Substitutions in an antibody Fv against a Bacteroidota HPt domain-containing protein

The target is an HPt domain-containing protein from a Bacteroidota bacterium, or possibly one domain of it: MGVINKVQFTETFQYFDNEIVVEIIDIFLNEYPKRIEDLTKSINDVDYDNLKFNSHSIKGVIANFVAPDVEHQAKELEMMGSEKNMDGVNELFESFKISSAALVEELRELKEQYI

The starting Fv, with its heavy (HC) and light (LC) chains each numbered sequentially: VH: QVQLQQSDAELVKPGASVKISCKASGYFPTVDQMHWVKQKPEQGLEWIGYIILLIDKPKYNEKFKGKATLTADKSSSTAYMQLNSLTSEDSAVYFCKMIIKSYWGQGTTLTVSS VL: DIVMTQSQKFMSTSLGNRVSVTCKASQNVGNRLAWFQQKPGQSPKTLIYSATNRHSGVPDRFTGSGSGTDFTLTINNVQSEDLAEYFCQQEYKYPLTFGGGTKLEIK

Modelled complex:
């Protein structure tokens, strides 16, 4: 139903105090608007190096929360930067913004289980 | 697939300090905790504490508070443990270990000798 | 502190036999128990996590069982390379604590 693999999320975070899980989630939630802004700028400027770098970075953070479809889209954006090929990037990025926003909302809901 | 590489063995004098490093490479979640474990030859394993690489936030076994200081450098995926006011009781092999991925470093032997 | 007890410090067996290493927690730790193998002069290697799950690359002759307070590592068809010390660790409550270890010898 959602984008997070809830079983694997629970397995990852079983080692953490609840307050730390909340802190980790909040770090991503607070950084998310800037990360989208940086990706937007990379695409608008046709900046392959920063598209690769920023996509790689957000991919790693998304992986912590076990959202494989969202992570895959970030990897596709990273590959476009690596391959210096922006064909279809706007459609991919719009889809990624939708799925990553869903991840953000799912994390807000999950965070309540740890407060 | 994760490799943890620890710094080389240390021979130090009583009262000194030492800083042991543990560099992580390969695929691992950045939220993983880097744990530190002490092993003396005739004694078992003792948990010292951990640090979360992502947020540089340590947690300590009460027994080791004041003895050990844990830090991290997220950009290099490296954790550090500083041991202070060394005595012969601190002579041991020290291991780092990630907990989510459950991989161990190779160990760092510390010898405290006058 | 949760005390982890491995009542057998030494065990001897023959090649091909089945061996069970036991670990008892002083409190309920759920399934938050790991098993490690340490060969002489080496770092520990994770065998089992979450009481029953084999870590990557661990042969299926190693099985973990139990929950709560009583845990068992079973080694089927013991091989010469299984000569090692085996430790349990609870990962449920700080401070994390280890069993005293069980040294497996092969006759």
């Amino acid at each position: 139903m959602g984008v997070i693999n809830k079983v694997q999320f629970t397995e990852t975070f079983q080692y953490f105090d609840n307050e730390i899980v909340v802190e980790i989630i909040d770090i991503f939630l607070n950084e998310y608007p800037k990360r989208i802004e940086d990706l937007t700028k990379s695409i608008n400027d046709v900046d392959y190096d920063n598209l690769k770098f920023n996509s790689h970075s957000i991919k790693g953070v998304i992986a912590n929360f076990v959202a494989p479809d969202v992570e895959h889209q970030a990897k596709e954006l990273e590959m476009m930067g690596s391959e210096k090929n922006m064909d279809g990037v706007n459609e991919l990025f719009e889809s990624f913004k939708i799925s990553s926003a869903a991840l953000v909302e799912e994390l807000r809901e999950l965070k309540e289980q740890y407060i | 697939q994760v490799q943890l590489q620890q710094s080389d063995a240390e021979l130090v004098k009583p009262g000194a300090s030492v800083k042991i490093s543990c560099k992580a490479s390969g695929y691992f979640p950045t939220v993983d905790q880097m744990h530190w474990v002490k092993q003396k030859p005739e004694q078992g394993l003792e948990w010292i504490g951990y640090i979360i690489l992502l947020i540089d936030k340590p947690k300590y076994n009460e027994k080791f508070k004041g003895k050990a200081t844990l830090t991290a450098d997220k950009s290099s995926s490296t954790a550090y443990m500083q041991l202070n006011s060394l005595t012969s009781e601190d002579s041991a092999v020290y291991f780092c270990k990630m907990i989510i991925k459950s991989y161990w470093g190779q160990g760092t032997t510390l010898t405290v000798s006058s | 502190d949760i005390v982890m007890t491995q009542s057998q410090k030494f065990m001897s067996t023959s090649l091909g036999n089945r061996v069970s290493v036991t670990c008892k927690a002083s409190q309920n730790v759920g399934n938050r128990l790991a098993w490690f193998q340490q060969k002489p002069g080496q770092s520990p290697k994770t065998l089992i996590y979450s009481a029953t799950n084999r870590h990557s690359g661990v042969p299926d002759r190693f099985t973990g069982s139990g929950s709560g307070t009583d845990f068992t590592l079973t080694i089927n068809n013991v091989q010469s390379e299984d000569l090692a010390e085996y430790f349990c660790q609870q990962e449920y409550k700080y401070p994390l604590t280890f069993g005293g270890g069980t040294k497996l010898e092969i006759k």

All structures and outcomes here are computed predictions, and no binding has been measured.

Round 1 makes HC P29L and V31I in CDR-H1. The proline only brushes target N64, while the valine sits against target F13, F16, I24 and N64. By the model's reckoning, the variant binds more strongly than the start, and it becomes the running best. HC L29 reaches target A63 and HC I31 keeps the valine's partners, although HC K59 loses its salt bridge to target D17. Fuller hydrophobic packing is the likely gain, from either substitution or both.

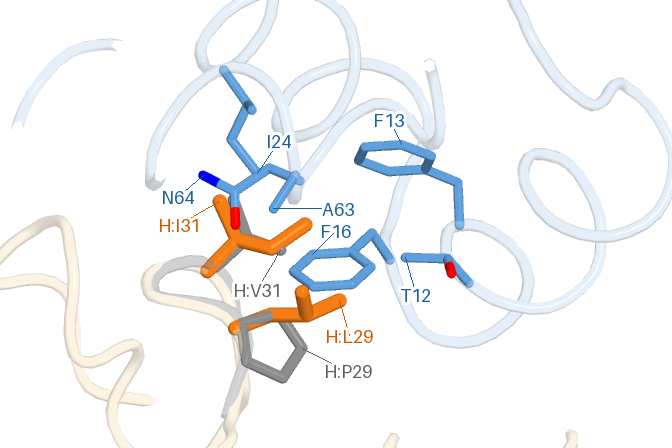
HC V31I and P29L near target F13, F16, I24, A63 and N64, with old side chains gray, new ones orange and target residues blue. Throughout, dashed lines are the polar contacts of just the one model drawn; only those that persist from model to model count as bonds in the text.

Round 2 tries HC L29Y and, in CDR-H3, HC I100A, replacing residues that rest on target A63 and F16 respectively. The predicted result is far worse than the running best. The tyrosine merely grazes target N64, the alanine lies against target Y15, and HC I31 also loses target F16. Weaker packing around target A63 and F16 probably accounts for the drop.

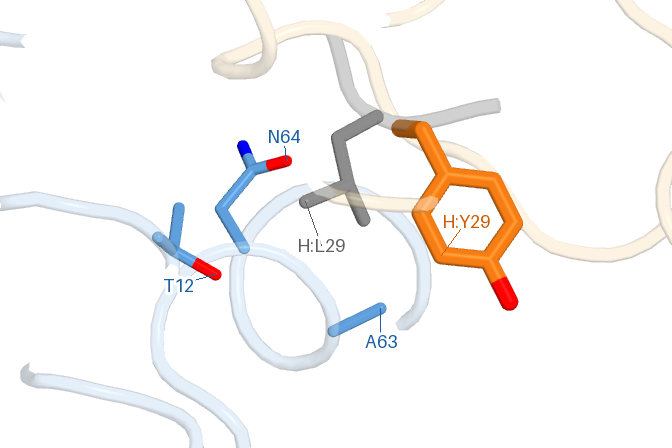
HC L29Y beside target T12, A63 and N64.

Round 3 makes HC T30N and I31T. The original threonine hydrogen-bonds to target N64 through backbone and side chain, and the isoleucine covers the target's hydrophobic patch of F13, F16 and I24. With both substitutions in place, the binder is predicted to fall far below the running best. HC N30 loses the hydrogen bonds. HC T31 gains one to target N64 but leaves both phenylalanines, apparently a poor trade.

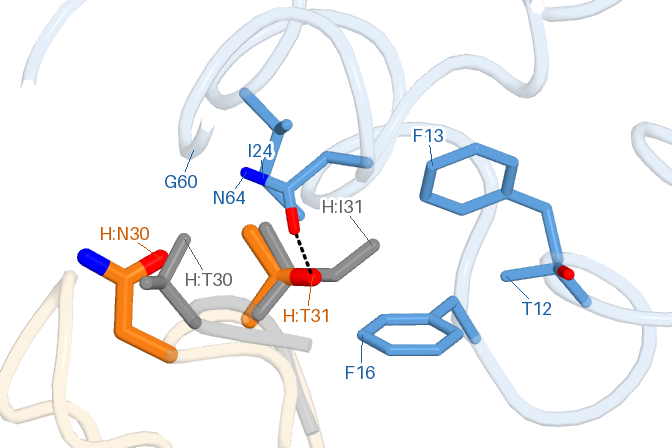
HC I31T and T30N near target F13, F16, I24 and N64.

Round 4 pairs HC Y27T, in CDR-H1, with HC I100H. The tyrosine skims target A63 and E71, and the isoleucine leans on target F16. The model makes this a much weaker binder than the running best. HC T27 has no lasting contact and HC H100 only brushes target T12, though the HC K59 salt bridge returns. Losing aliphatic contact with target F16 is a plausible cause, but the tyrosine may also matter.

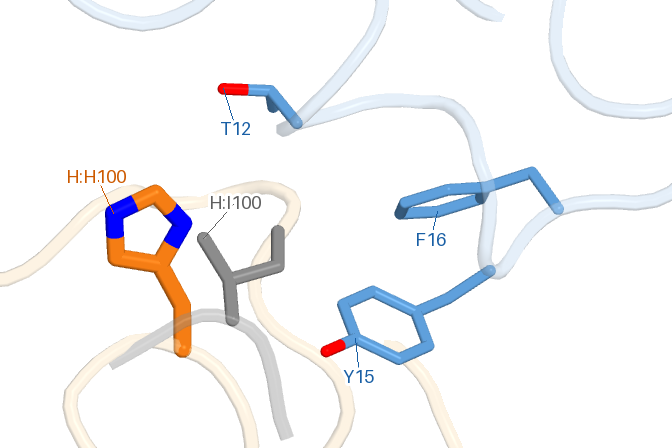
HC I100H beside target T12, Y15 and F16.

Round 5 makes HC K57P in CDR-H2 and LC S50G in CDR-L2. The lysine forms a salt bridge with target E23, while the serine scarcely meets target Q14. Against the running best, the prediction is worse. Neither new residue holds a contact. HC I55 settles against target E23, I24 and I27, which seemingly does not repay the lost charge pair.

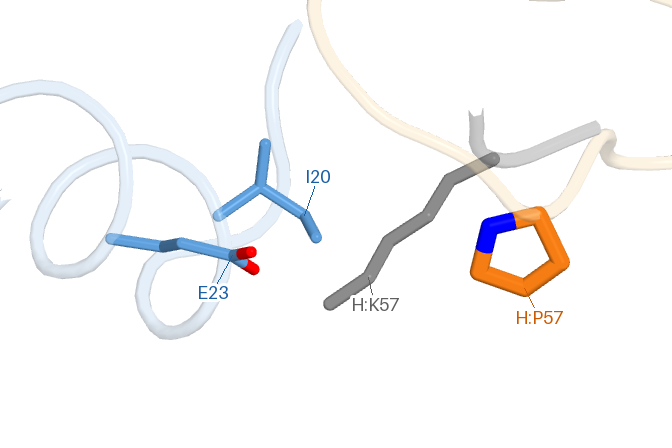
HC K57P near target I20 and E23.

Round 6 combines HC L29K, T30A and I31L, at the positions that meet target A63, N64 and the hydrophobic patch. With these in place, the binder is expected to underperform the running best by a wide margin. HC L31 keeps the isoleucine's partners, but the lysine makes only glancing contacts and the alanine loses the hydrogen bonds to target N64. Those losses are the likelier explanation, though leucine's different shape could contribute.

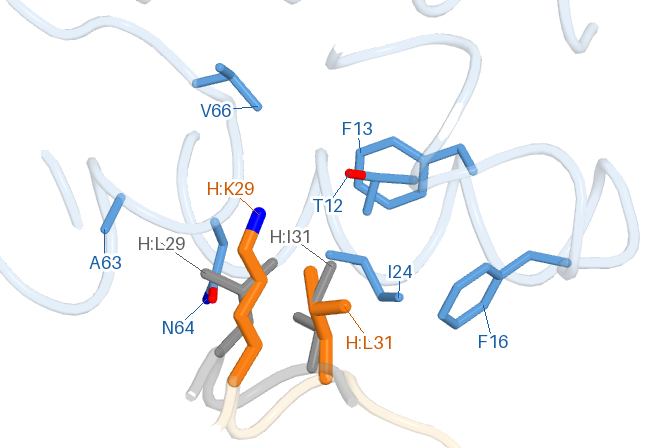
HC I31L and L29K among target F13, F16, I24, A63, N64 and V66.

Round 7 tries HC Y27W, I55G and I100F. HC Y27 lightly touches target A63 and E71, HC I55 grazes target E23 and I27, and HC I100 rests on target F16. By the model's estimate, the variant binds far more weakly than the running best. The complex cannot be placed reliably, so contacts offer no explanation.

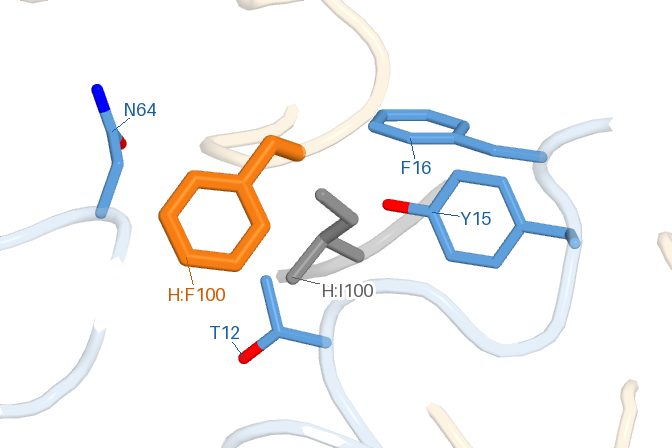
HC I100F with target T12, Y15, F16 and N64.

Round 8 makes HC T30D, HC K101A in CDR-H3 and LC E91Q in CDR-L3. The threonine hydrogen-bonds to target N64, the lysine has no persistent contact, and the glutamate brushes target Y15. The predicted result is better, and all three substitutions join the running best. HC D30 keeps a hydrogen bond to target N64 without the backbone one, the other two positions remain peripheral, and HC I55 now lies against target E23, I24 and I27. That packing may help, as may removing a lysine from a binder facing an acidic target, but no single substitution can be credited.

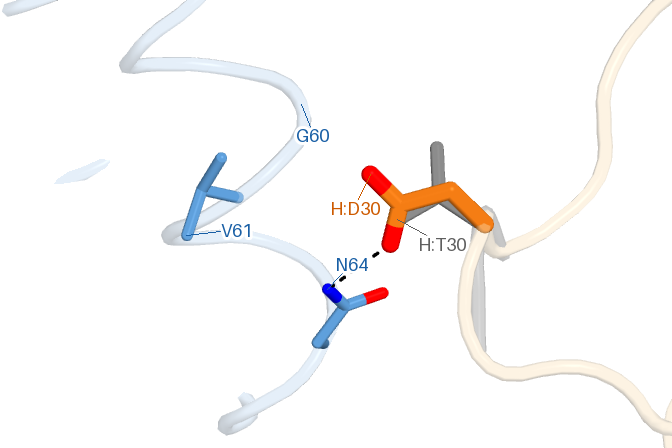
HC T30D beside target G60, V61 and N64.

Round 9 makes LC Y49K in the framework, LC N53L in CDR-L2 and LC Y94L in CDR-L3. Between them, the old residues lightly touch target E11, Y15 and D17. With these in place, the binder is predicted to roughly match the running best, which stays unchanged. LC K49 still grazes target Y15 and the other two lose contact, suggesting that these edge contacts contribute little.

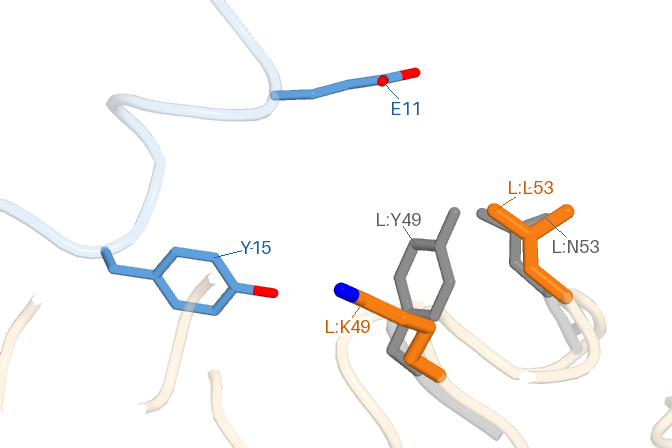
LC Y49K and N53L near target E11 and Y15.

Round 10 combines HC I31V and Q33H with LC R32Y in CDR-L1. HC I31 covers the hydrophobic patch, HC Q33 hydrogen-bonds to the backbone of target Y15 while resting on target F16, and LC R32 hydrogen-bonds to the backbone of target Q14. The model rates the variant a far weaker binder than the running best. The valine misses target F13, and the two aromatic replacements keep packing but lose those hydrogen bonds. New backbone hydrogen bonds between CDR-H1 and target N64 apparently cannot compensate.

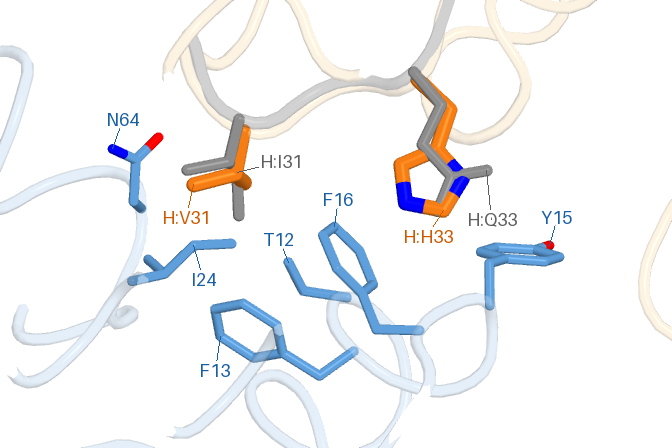
HC I31V and Q33H among target F13, Y15, F16, I24 and N64.

Round 11 tries HC Q33K and LC Y94T. The glutamine engages target F16 and the backbone of target Y15, while the tyrosine skims target Y15 and D17. Compared with the running best, the computed outcome is far worse. The lysine keeps the glutamine's contacts, but LC T94 has none and HC I55 loses its packing on target E23, I24 and I27. Since round 9 tolerates losing this tyrosine, the likelier fault is a charge introduced beside aromatic residues, perhaps shifting the fit.

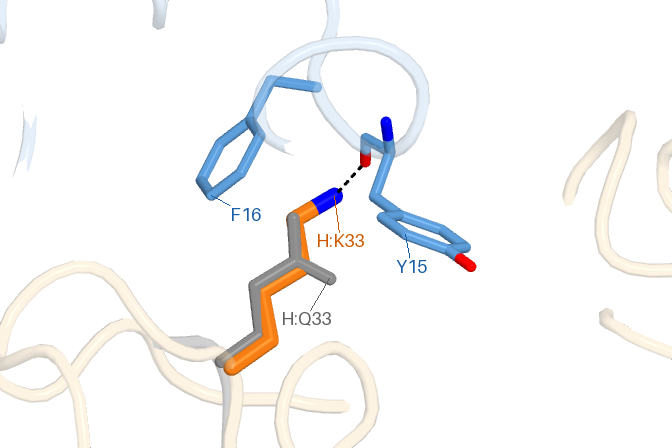
HC Q33K beside target Y15 and F16.

Round 12 makes HC D30L and LC Y94H, replacing the aspartate bonded to target N64 and the tyrosine bordering target Y15 and D17. With this pair in place, the binder is predicted to underperform the running best. The leucine only brushes target N64, the histidine makes no lasting contact, and HC I55 loses target I27. Leucine's side chain cannot hydrogen-bond, which probably contributes.

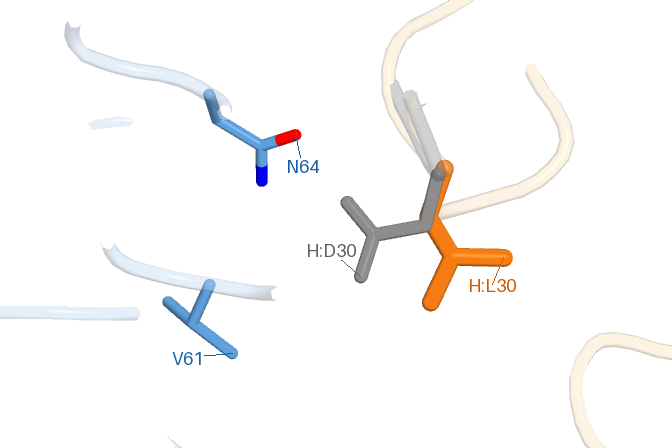
HC D30L near target V61 and N64.

Round 13 combines HC Q33P, HC I99Q in CDR-H3 and LC N53V. HC Q33 bonds to the backbone of target Y15, HC I99 packs against that same residue, and LC N53 grazes target E11. Modelled binding is much weaker than for the running best. Proline keeps contact with target F16 but loses the hydrogen bond, HC Q99 makes only light contacts, and LC V53 holds none. HC I31 and I52 also lose target F16, and HC I100 loses target Y15, so the grip on this aromatic pair appears to loosen.

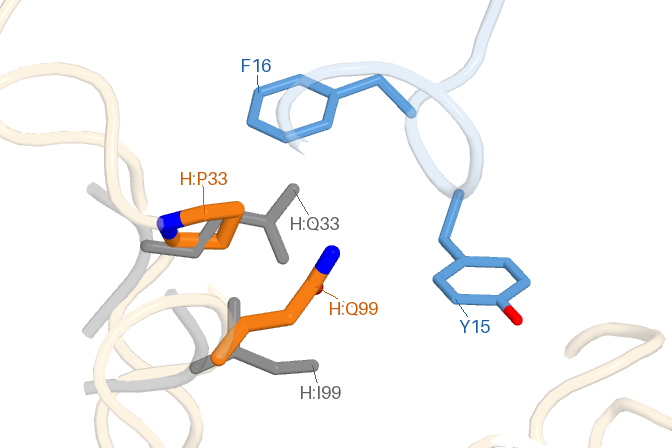
HC Q33P and I99Q beside target Y15 and F16.

Round 14 makes HC L29F and I31D, where leucine meets target A63 and isoleucine covers the hydrophobic patch. The prediction comes out far worse than the running best. HC F29 packs against target A63 and N64, but HC D31 loses target F13 and F16, and HC D30 loses its hydrogen bond. The cost of placing a carboxylate against a nonpolar surface is the most likely reason.

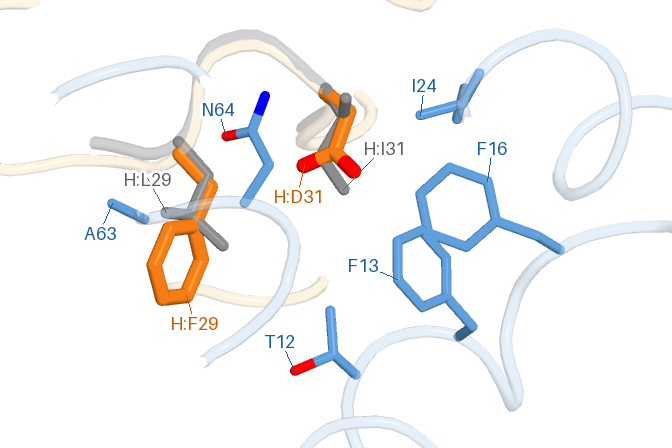
HC I31D and L29F among target F13, F16, I24, A63 and N64.

Round 15 tries HC D30H and I31S, replacing the hydrogen-bond partner of target N64 and the isoleucine over target F13, F16 and I24. With both in place, the binder is expected to trail far behind the running best. The histidine only grazes target N64, while the serine hydrogen-bonds to it but leaves both phenylalanines. As in round 3, a polar contact seems unable to replace that packing.

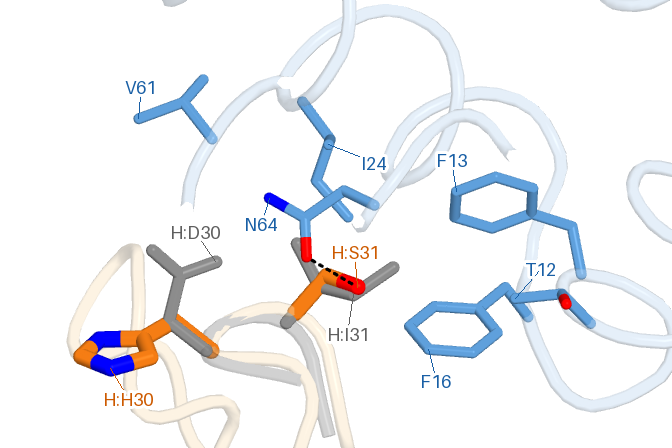
HC I31S and D30H near target F13, F16, I24 and N64.

The best design overall comes from round 8 and carries HC P29L, T30D, V31I and K101A with LC E91Q. It is predicted to be far better than the start, with a confidently modelled interface.

Its sequence: VH: QVQLQQSDAELVKPGASVKISCKASGYFLDIDQMHWVKQKPEQGLEWIGYIILLIDKPKYNEKFKGKATLTADKSSSTAYMQLNSLTSEDSAVYFCKMIIASYWGQGTTLTVSS VL: DIVMTQSQKFMSTSLGNRVSVTCKASQNVGNRLAWFQQKPGQSPKTLIYSATNRHSGVPDRFTGSGSGTDFTLTINNVQSEDLAEYFCQQQYKYPLTFGGGTKLEIK

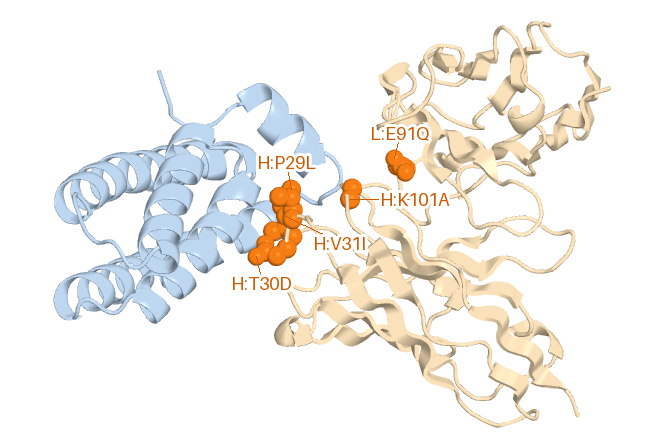
The final complex, with the target pale blue, the binder pale orange and side chains that differ from the start shown as orange spheres.

The predictions favor a binder that surrounds target F13, Y15, F16 and I24 with aliphatic side chains. Isoleucine at HC 31 is central, supported by HC I52, I99 and I100, while HC L29 covers target A63 and HC I55 lies along target E23, I24 and I27. Around that core they favor a small hydrogen-bonding residue at HC 30 for target N64, specifically aspartate or threonine. They also favor keeping HC Q33 and LC R32 on the backbone of target Y15 and Q14, and HC K57 paired with target E23. The salt bridge from HC K59 to target D17 does not track the outcomes, and LC 49, 53 and 94 look comparatively tolerant.

The predictions argue against polar or charged residues at HC 31, against replacing HC Q33 or I100, and against giving up the hydrogen bond at HC 30. Every round changes several residues together, so these preferences are inferences, best supported where the same loss recurs with different accompanying substitutions.